The target is a cyclic nucleotide-binding domain-containing protein from Chloroflexota.

Target sequence: MFLDNMSVDEPNHWLVTWAYGGETFEMLRSYAEEVRYPARATIFSEGDPSDAMYLIVEGMALVTHIDENGEERTLSIVTEGQSFGEVGLLLGQPRHATIAAGLDMRLLKITPAVLQQLEKDKPGLMLTVYKTLAQTLADQWMRGAPWATKSRKVG

Starting minibinder sequence: PSADDMLYVFDQLADIQLNKLKRYAGEELAKEYQEEVDKAREELLEAIEKSENSDDSSDDSDDSEEELLRIFRRLLRRITRFFRRLIRRFRRRQ

Folding the sequences together gives this model.
Amino acid sequence: MFLDNMSVDEPNHWLVTWAYGGETFEMLRSYAEEVRYPARATIFSEGDPSDAMYLIVEGMALVTHIDENGEERTLSIVTEGQSFGEVGLLLGQPRHATIAAGLDMRLLKITPAVLQQLEKDKPGLMLTVYKTLAQTLADQWMRGAPWATKSRKVG
Amino acid sequence: PSADDMLYVFDQLADIQLNKLKRYAGEELAKEYQEEVDKAREELLEAIEKSENSDDSSDDSDDSEEELLRIFRRLLRRITRFFRRLIRRFRRRQ
């Protein structure tokens, strides 16, 4: 049973993985495009092709589902230091949930091309990143995170 | 970010946590949580009002907006910590 799917008090997950200080964070900005979304904007929808993952620099995103009545229901909130979109990207699957901006957002958009370049230029860093992501996803799976059901009807 | 956006996000988080308490821990703890949410929400409304008055006469609205965002984040953490405290209390009684 997933009792805690909001990590407001744990804003540094990706900081531990991606930014060992300001130099690592600034390096990622030279590889990844920074994108902005205004509050309430849809970043991507459930079922869309997974073309990137995102790191939250600033703002908060809502993980949502649109029910059979067309109403949006928020399942969880993700904030600075967290990522989203990595599950579908890593598994080669369509988006598992709809992500909308709750506040104005600044994101680093990490595409497969960006990952490939980082793997070539910074292989030691990327091994740490992939290990941390795998551990995070395994923990979320063990706690029954919504994406772990692999059912689009569950929503 | 607008005041309406902050209230929207606050209310979304509170609703998620309240519904989990109702589902897994019961109505008594959900009522305790709701009381804490109500207090935190009033503090958020007061901070919004103060920020809007400061904007009317402020030299630097960016500092005022940053202060409001800091308060907003602090209040989100407050209700989340209270939620986690109630969950831990429930689990210890199991």

All structures and effects on binding described here are computed, based on how a prediction model judges the interface, and none is measured.

The first variant combines Tyr8Ala and Tyr24Phe in helix 1 of the binder. Tyr8 lies against the target's Arg40 and Leu62, and Tyr24 against its Met1. The prediction for this pair is strongly affinity-reducing. The binder can no longer be placed reliably, so there are no new contacts to read. Losing a whole aromatic ring at position 8 seems more likely to matter than losing a hydroxyl at 24, but this variant cannot separate them. The starting sequence remains the working design.

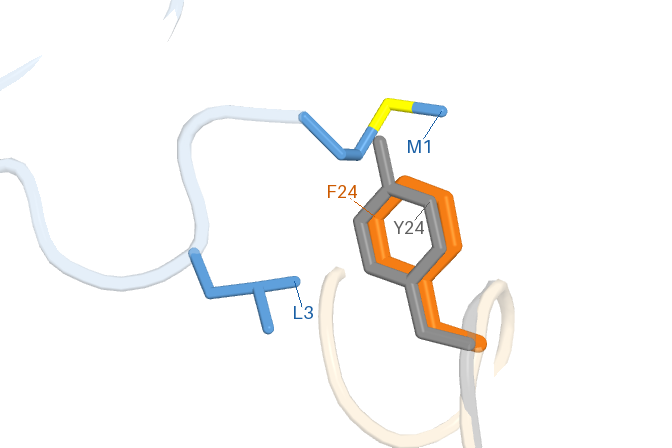
Tyr24Phe near target Met1 and Leu3, with the variant superposed on the earlier pose, the old side chain in gray, the new one in orange and target residues in blue. Only one of the repeated predictions is pictured each time, with dashes for its possible hydrogen bonds; the description keeps to bonds found in a majority of the models.

Lys20Asp and Lys22Arg also fall in helix 1. Lys20 hydrogen-bonds to the target's Asn5 and the backbone of its Leu3, while Lys22 has no lasting contact. Against the working design, the advantage in predicted binding goes to the variant, and both mutations are carried forward. Neither new residue settles against the target, although binder Asp5 is no longer close to the like charge of target Asp104. That relief may help, but the contacts do not really explain the gain or say which mutation supplies it.

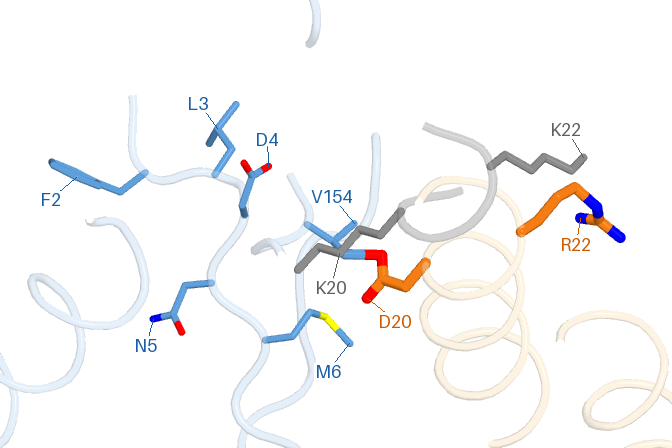
Lys20Asp and Lys22Arg, shown with target residues Phe2 through Met6 and Val154.

The next variant pairs Tyr8Trp with Gln12Ala, changing the ring that rests on target Arg40 and Leu62 and the amide that hydrogen-bonds to target Thr74. Introduced into the working design, the pair produces a loss in predicted binding and is dropped. Trp8 keeps the tyrosine's partners and adds target Gly102, while Ala12 touches Leu62 but cannot make the hydrogen bond. Binder Val9 also comes away from target Leu103. The larger ring, the missing bond or both could be responsible.

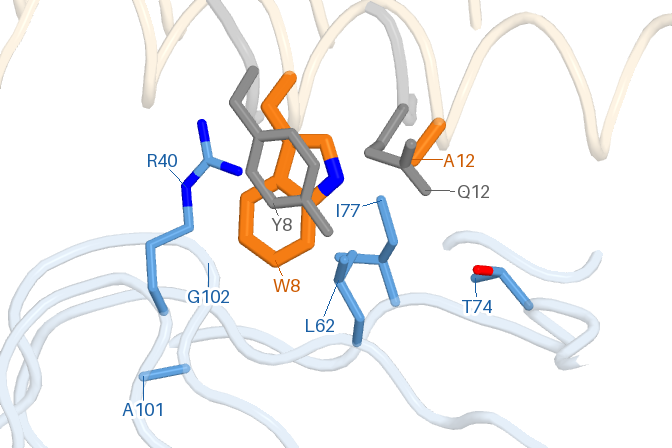
Tyr8Trp and Gln12Ala among target Arg40, Leu62, Thr74 and Gly102.

Asp5Phe comes together with Ile16Asn. Asp5 touches target Ala39 and forms a salt bridge with Arg40, and Ile16 sits against target Met6, Thr74 and Ser76. The computed verdict is sharply affinity-reducing, and the working design stands. No dependable pose emerges. Phenylalanine cannot form the salt bridge, and asparagine puts a polar amide where a hydrocarbon was packed, so either change is a plausible cause.

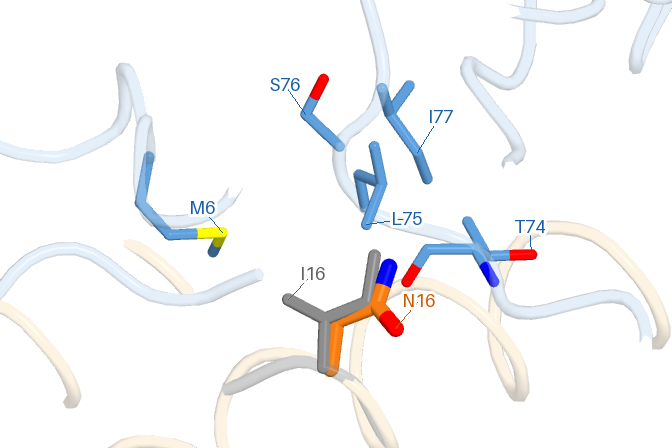
Ile16Asn, superposed on the earlier pose, beside target Met6 and Thr74 through Ile77.

Tyr8Trp is then made alone, at the position facing target Arg40 and Leu62. In modelled binding, the working design has the advantage and keeps its tyrosine. The indole reaches the same partners, while Arg73, over in the binder's helix 3, loses its packing against target Met60. Tryptophan is therefore unfavorable even with Gln12 intact, perhaps because its bulk alters how the helices sit.

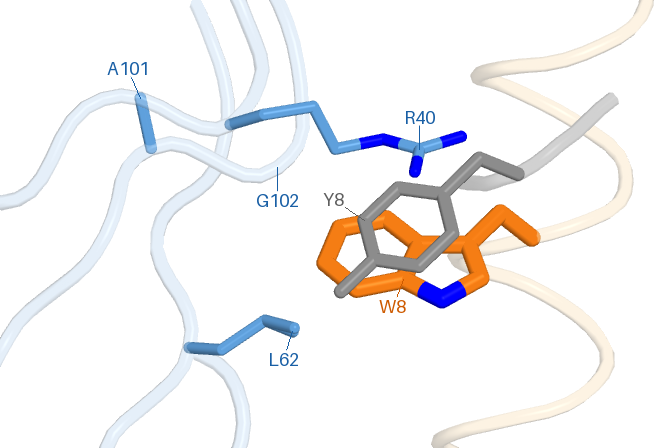
Tyr8Trp with target Arg40, Leu62, Ala101 and Gly102.

Val9Lys changes the neighboring binder residue, which nestles against Gly102 and Leu103 in a target loop. Put into the working design, it produces a large loss in predicted binding and is discarded. The model finds no convincing placement for this binder. The likely reading is that a compact hydrophobic side chain suits this spot, whereas lysine brings extra length and a charge that is costly to bury.

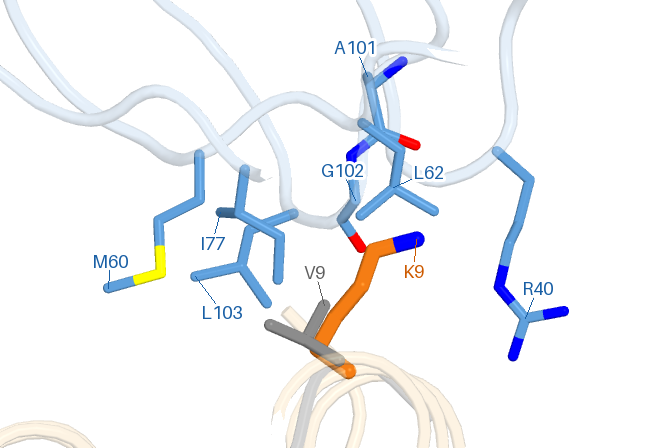
Val9Lys, overlaid on the earlier pose, surrounded by target Met60, Leu62, Ile77, Gly102 and Leu103.

Ile87Leu alters a helix 3 residue that has no regular partner on the target. The call here is essentially affinity-neutral in the model, and Ile87 stays. Leucine does not engage the target either. Elsewhere, binder Arg84 gains a salt bridge to target Asp4, and binder Asp5 again approaches target Asp104. These shifts may offset each other or simply be too small to matter.

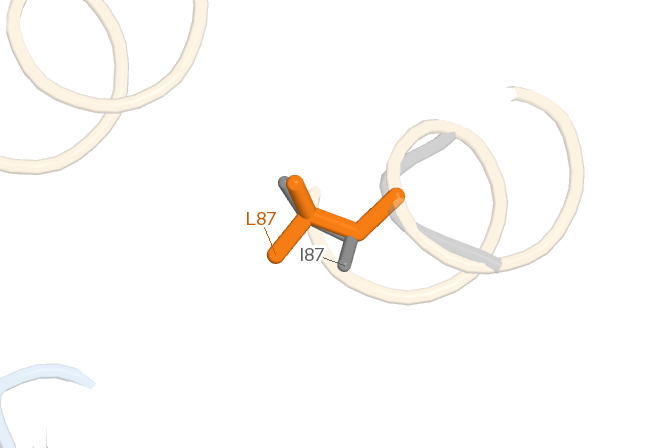
Ile87Leu, with the old binder superposed on the new pose and no target residue near enough to draw.

Tyr8Trp is next combined with Asp20Gln. Tyr8 leans on target Arg40 and Leu62, whereas Asp20 holds no consistent contact. Comparing predicted binding, the advantage lies with the working design by a wide margin, and neither mutation is kept. Trp8 adds target Gly102, Gln20 just grazes target Asn5, and binder Ile16 loses target Ser76. The drop is greater than with Tyr8Trp alone, which suggests that aspartate at 20 is useful, at least alongside tryptophan, though no direct contact shows why.

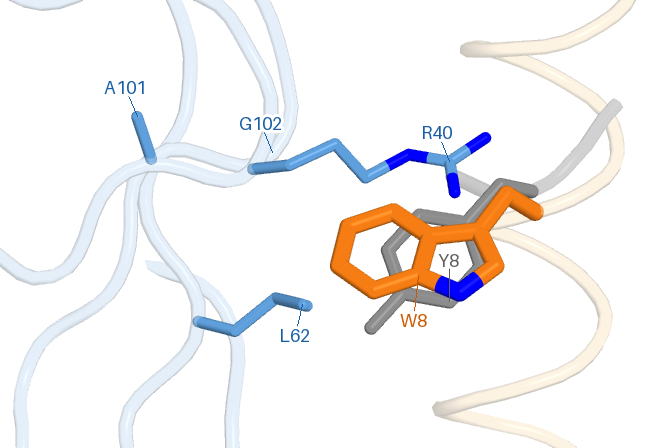
The Tyr8Trp mutation of this pair, next to target Arg40, Leu62, Ala101 and Gly102.

Another variant carries Asp5Tyr and Tyr24Phe. Asp5 contacts target Ala39 and pairs with Arg40, while Tyr24 has no stable contact in the current working design. The combination is predicted to be heavily affinity-reducing and is set aside. Its pose is too uncertain to interpret. Suspicion falls on the loss of the aspartate's charge, but Tyr24Phe also appeared in the first variant and cannot be cleared.

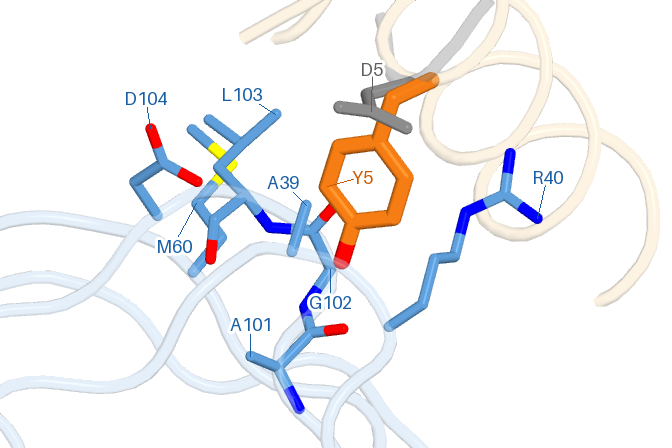
Asp5Tyr, placed on the earlier pose, near target Ala39, Arg40, Leu103 and Asp104.

Arg91Gln removes a charge near the end of helix 3, where the arginine makes no sustained contact with the target. Variant and working design roughly tie in predicted binding, so Arg91 is retained. Gln91 brushes target Pro146, and binder Arg84 again picks up a salt bridge to target Asp4. Position 91 appears to be peripheral.

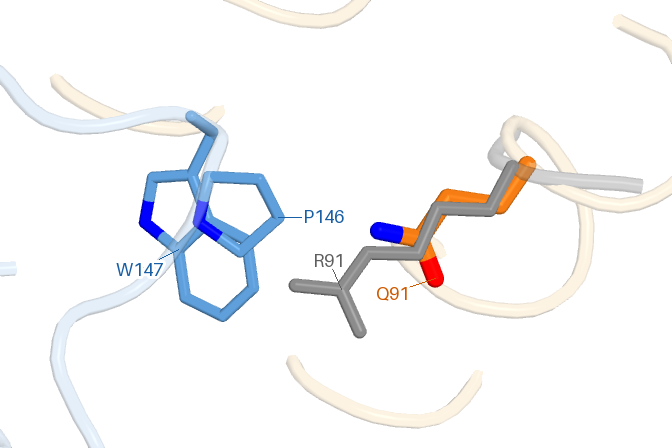
Arg91Gln beside target Pro146 and Trp147, with the old binder overlaid on the new pose.

Gln17Met changes a helix 1 residue that only skims target Met6. In the working design, it produces a loss in computed binding and is not adopted. Met17 finds no steady partner, and the binder shifts on the target. A more hydrophobic side chain apparently buys no packing here and may favor a poorer orientation, though the contacts leave the cause open.

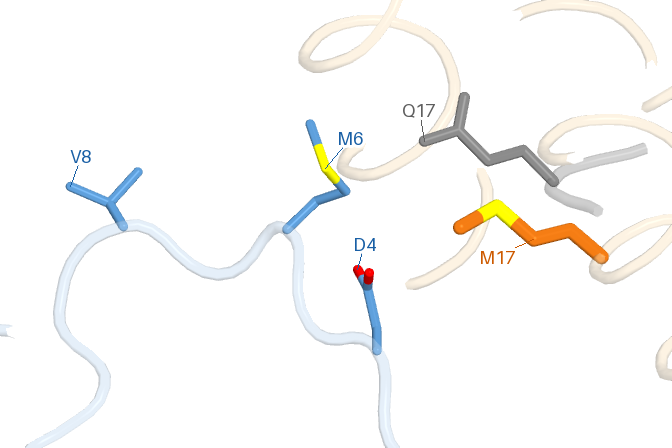
Gln17Met with target Asp4, Met6 and Val8.

Asp5Phe is now paired with Arg84Lys. Asp5 touches target Ala39 and bridges to Arg40, and Arg84 in helix 3 forms a salt bridge with target Asp9. The prediction marks the pair as severely affinity-reducing, leaving the working design unchanged. Again there is no trustworthy pose. Lysine preserves the charge at 84, though not arginine's hydrogen-bonding geometry. Every variant with an aromatic residue at position 5 has fared badly, which points toward Asp5, although each also carried another mutation.

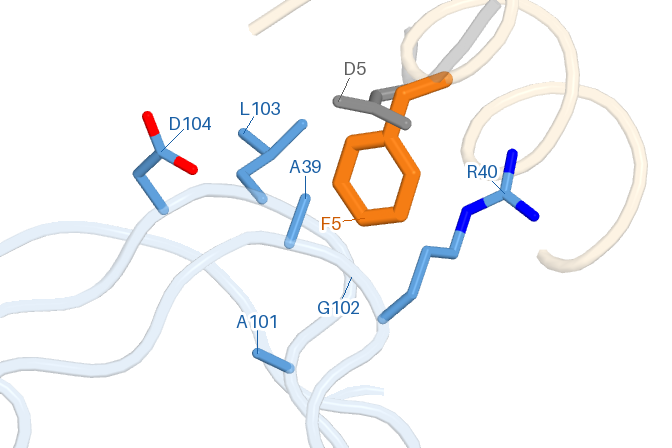
Asp5Phe, superposed on the earlier pose, with target Ala39, Arg40 and Ala101 through Asp104.

Ile16Ala trims the side chain lying against target Met6, Thr74 and Ser76. For predicted binding, the advantage goes to the variant, which becomes the working design. Ala16 touches only Thr74, and binder Gln12 now packs against that threonine as well as hydrogen-bonding to it. The gain comes despite like charges drawing close, binder Asp5 to target Asp104 and binder Arg84 to target Arg143. A small, helix-favoring residue probably lets helix 1 settle more comfortably against the target strand.

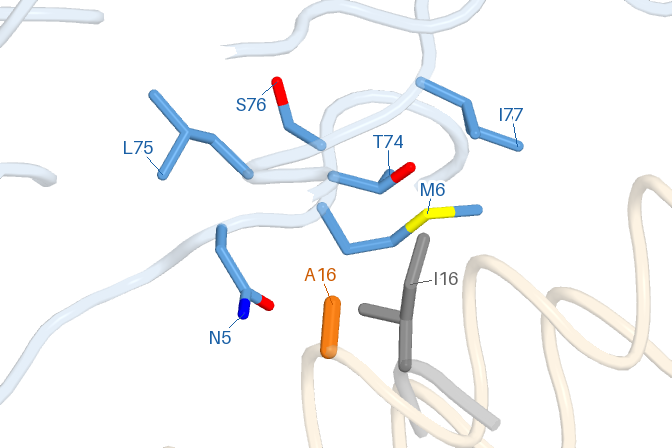
Ile16Ala facing target Asn5, Met6 and Thr74 through Ile77.

With Ala16 in place, Tyr8Trp is tried again, the tyrosine still resting on target Arg40 and Leu62. Introduced into this working design, it produces a loss in expected binding, so Tyr8 stays. Trp8 holds the same partners, but binder Val9 loses target Leu103. As before, the bigger ring seems to cost packing elsewhere.

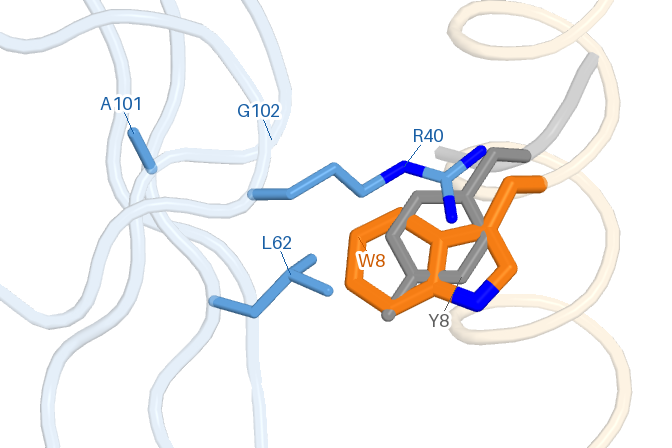
Tyr8Trp in the Ala16 background, with target Arg40, Leu62, Ala101 and Gly102.

Tyr8Trp and Gln12Ala are also combined in this background. Tyr8 contacts target Arg40 and Leu62, while Gln12 lies against target Leu62 and Thr74 and hydrogen-bonds to the latter. The modelled effect is affinity-reducing, and the pair is not kept. Trp8 adds target Gly102, and Ala12 retains the packing partners without the hydrogen bond. Binder Asp5 moves clear of target Asp104, but Val9 again loses target Leu103. Easing that repulsion is apparently not enough, and since tryptophan is unfavorable alone, the effect of Gln12Ala remains unresolved.

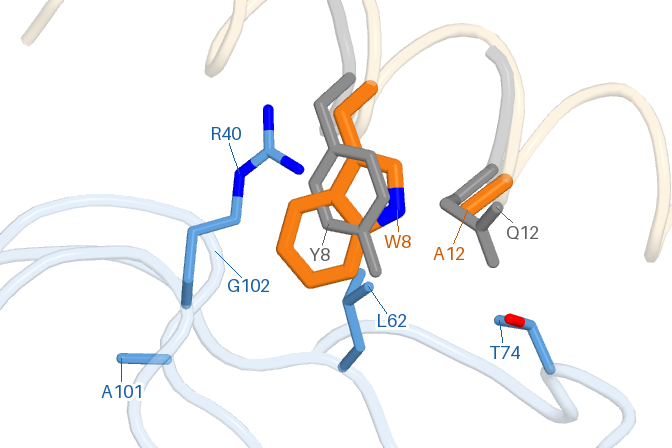
Tyr8Trp and Gln12Ala with target Arg40, Leu62, Thr74, Ala101 and Gly102.

The best design overall carries Ile16Ala, Lys20Asp and Lys22Arg. Its predicted binding is far better than that of the start, and its interface is modelled with confidence.

Final sequence: PSADDMLYVFDQLADAQLNDLRRYAGEELAKEYQEEVDKAREELLEAIEKSENSDDSSDDSDDSEEELLRIFRRLLRRITRFFRRLIRRFRRRQ

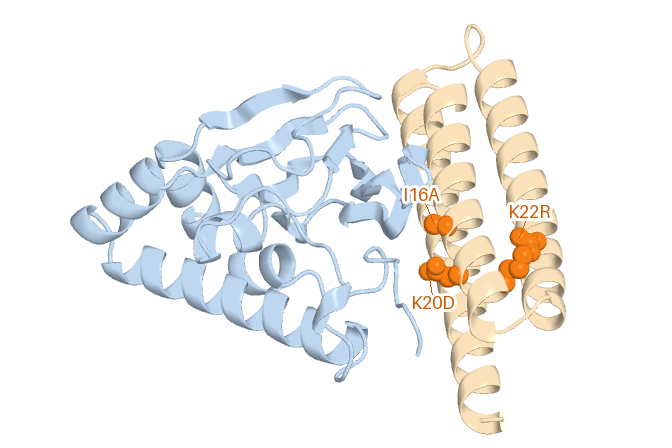
The whole final complex, with the target in pale blue, the binder in pale orange and the side chains from Ile16Ala, Lys20Asp and Lys22Arg as orange spheres.

The predictions favor a binder whose helix 1 fits closely against the target's strands and adjoining loops. The clearest preferences are for tyrosine over tryptophan at 8, against target Arg40 and Leu62; a compact hydrophobic residue at 9, against target Ile77, Gly102 and Leu103; a small residue at 16, against target Thr74; and glutamine over methionine at 17. Paired mutations give less direct support to Asp5 for its salt bridge with target Arg40, and to Asp20 together with Arg22. Gln12 supplies a hydrogen bond to target Thr74, though its worth is not tested alone.

Helix 3 completes the modelled interface. Binder Phe72, Arg73 and Leu76 cover target Met60, while Arg73, Arg81 and Arg84 meet the target's acidic Glu80, Asp9 and Asp4. This suggests keeping hydrophobic and basic side chains there, although none is mutated in isolation. The changes at 87 and 91 make little difference. What the predictions disfavor is lysine at 9, extra bulk at 8 and, more tentatively, removing the ring at 8 or trading the charge at 5 for an aromatic side chain.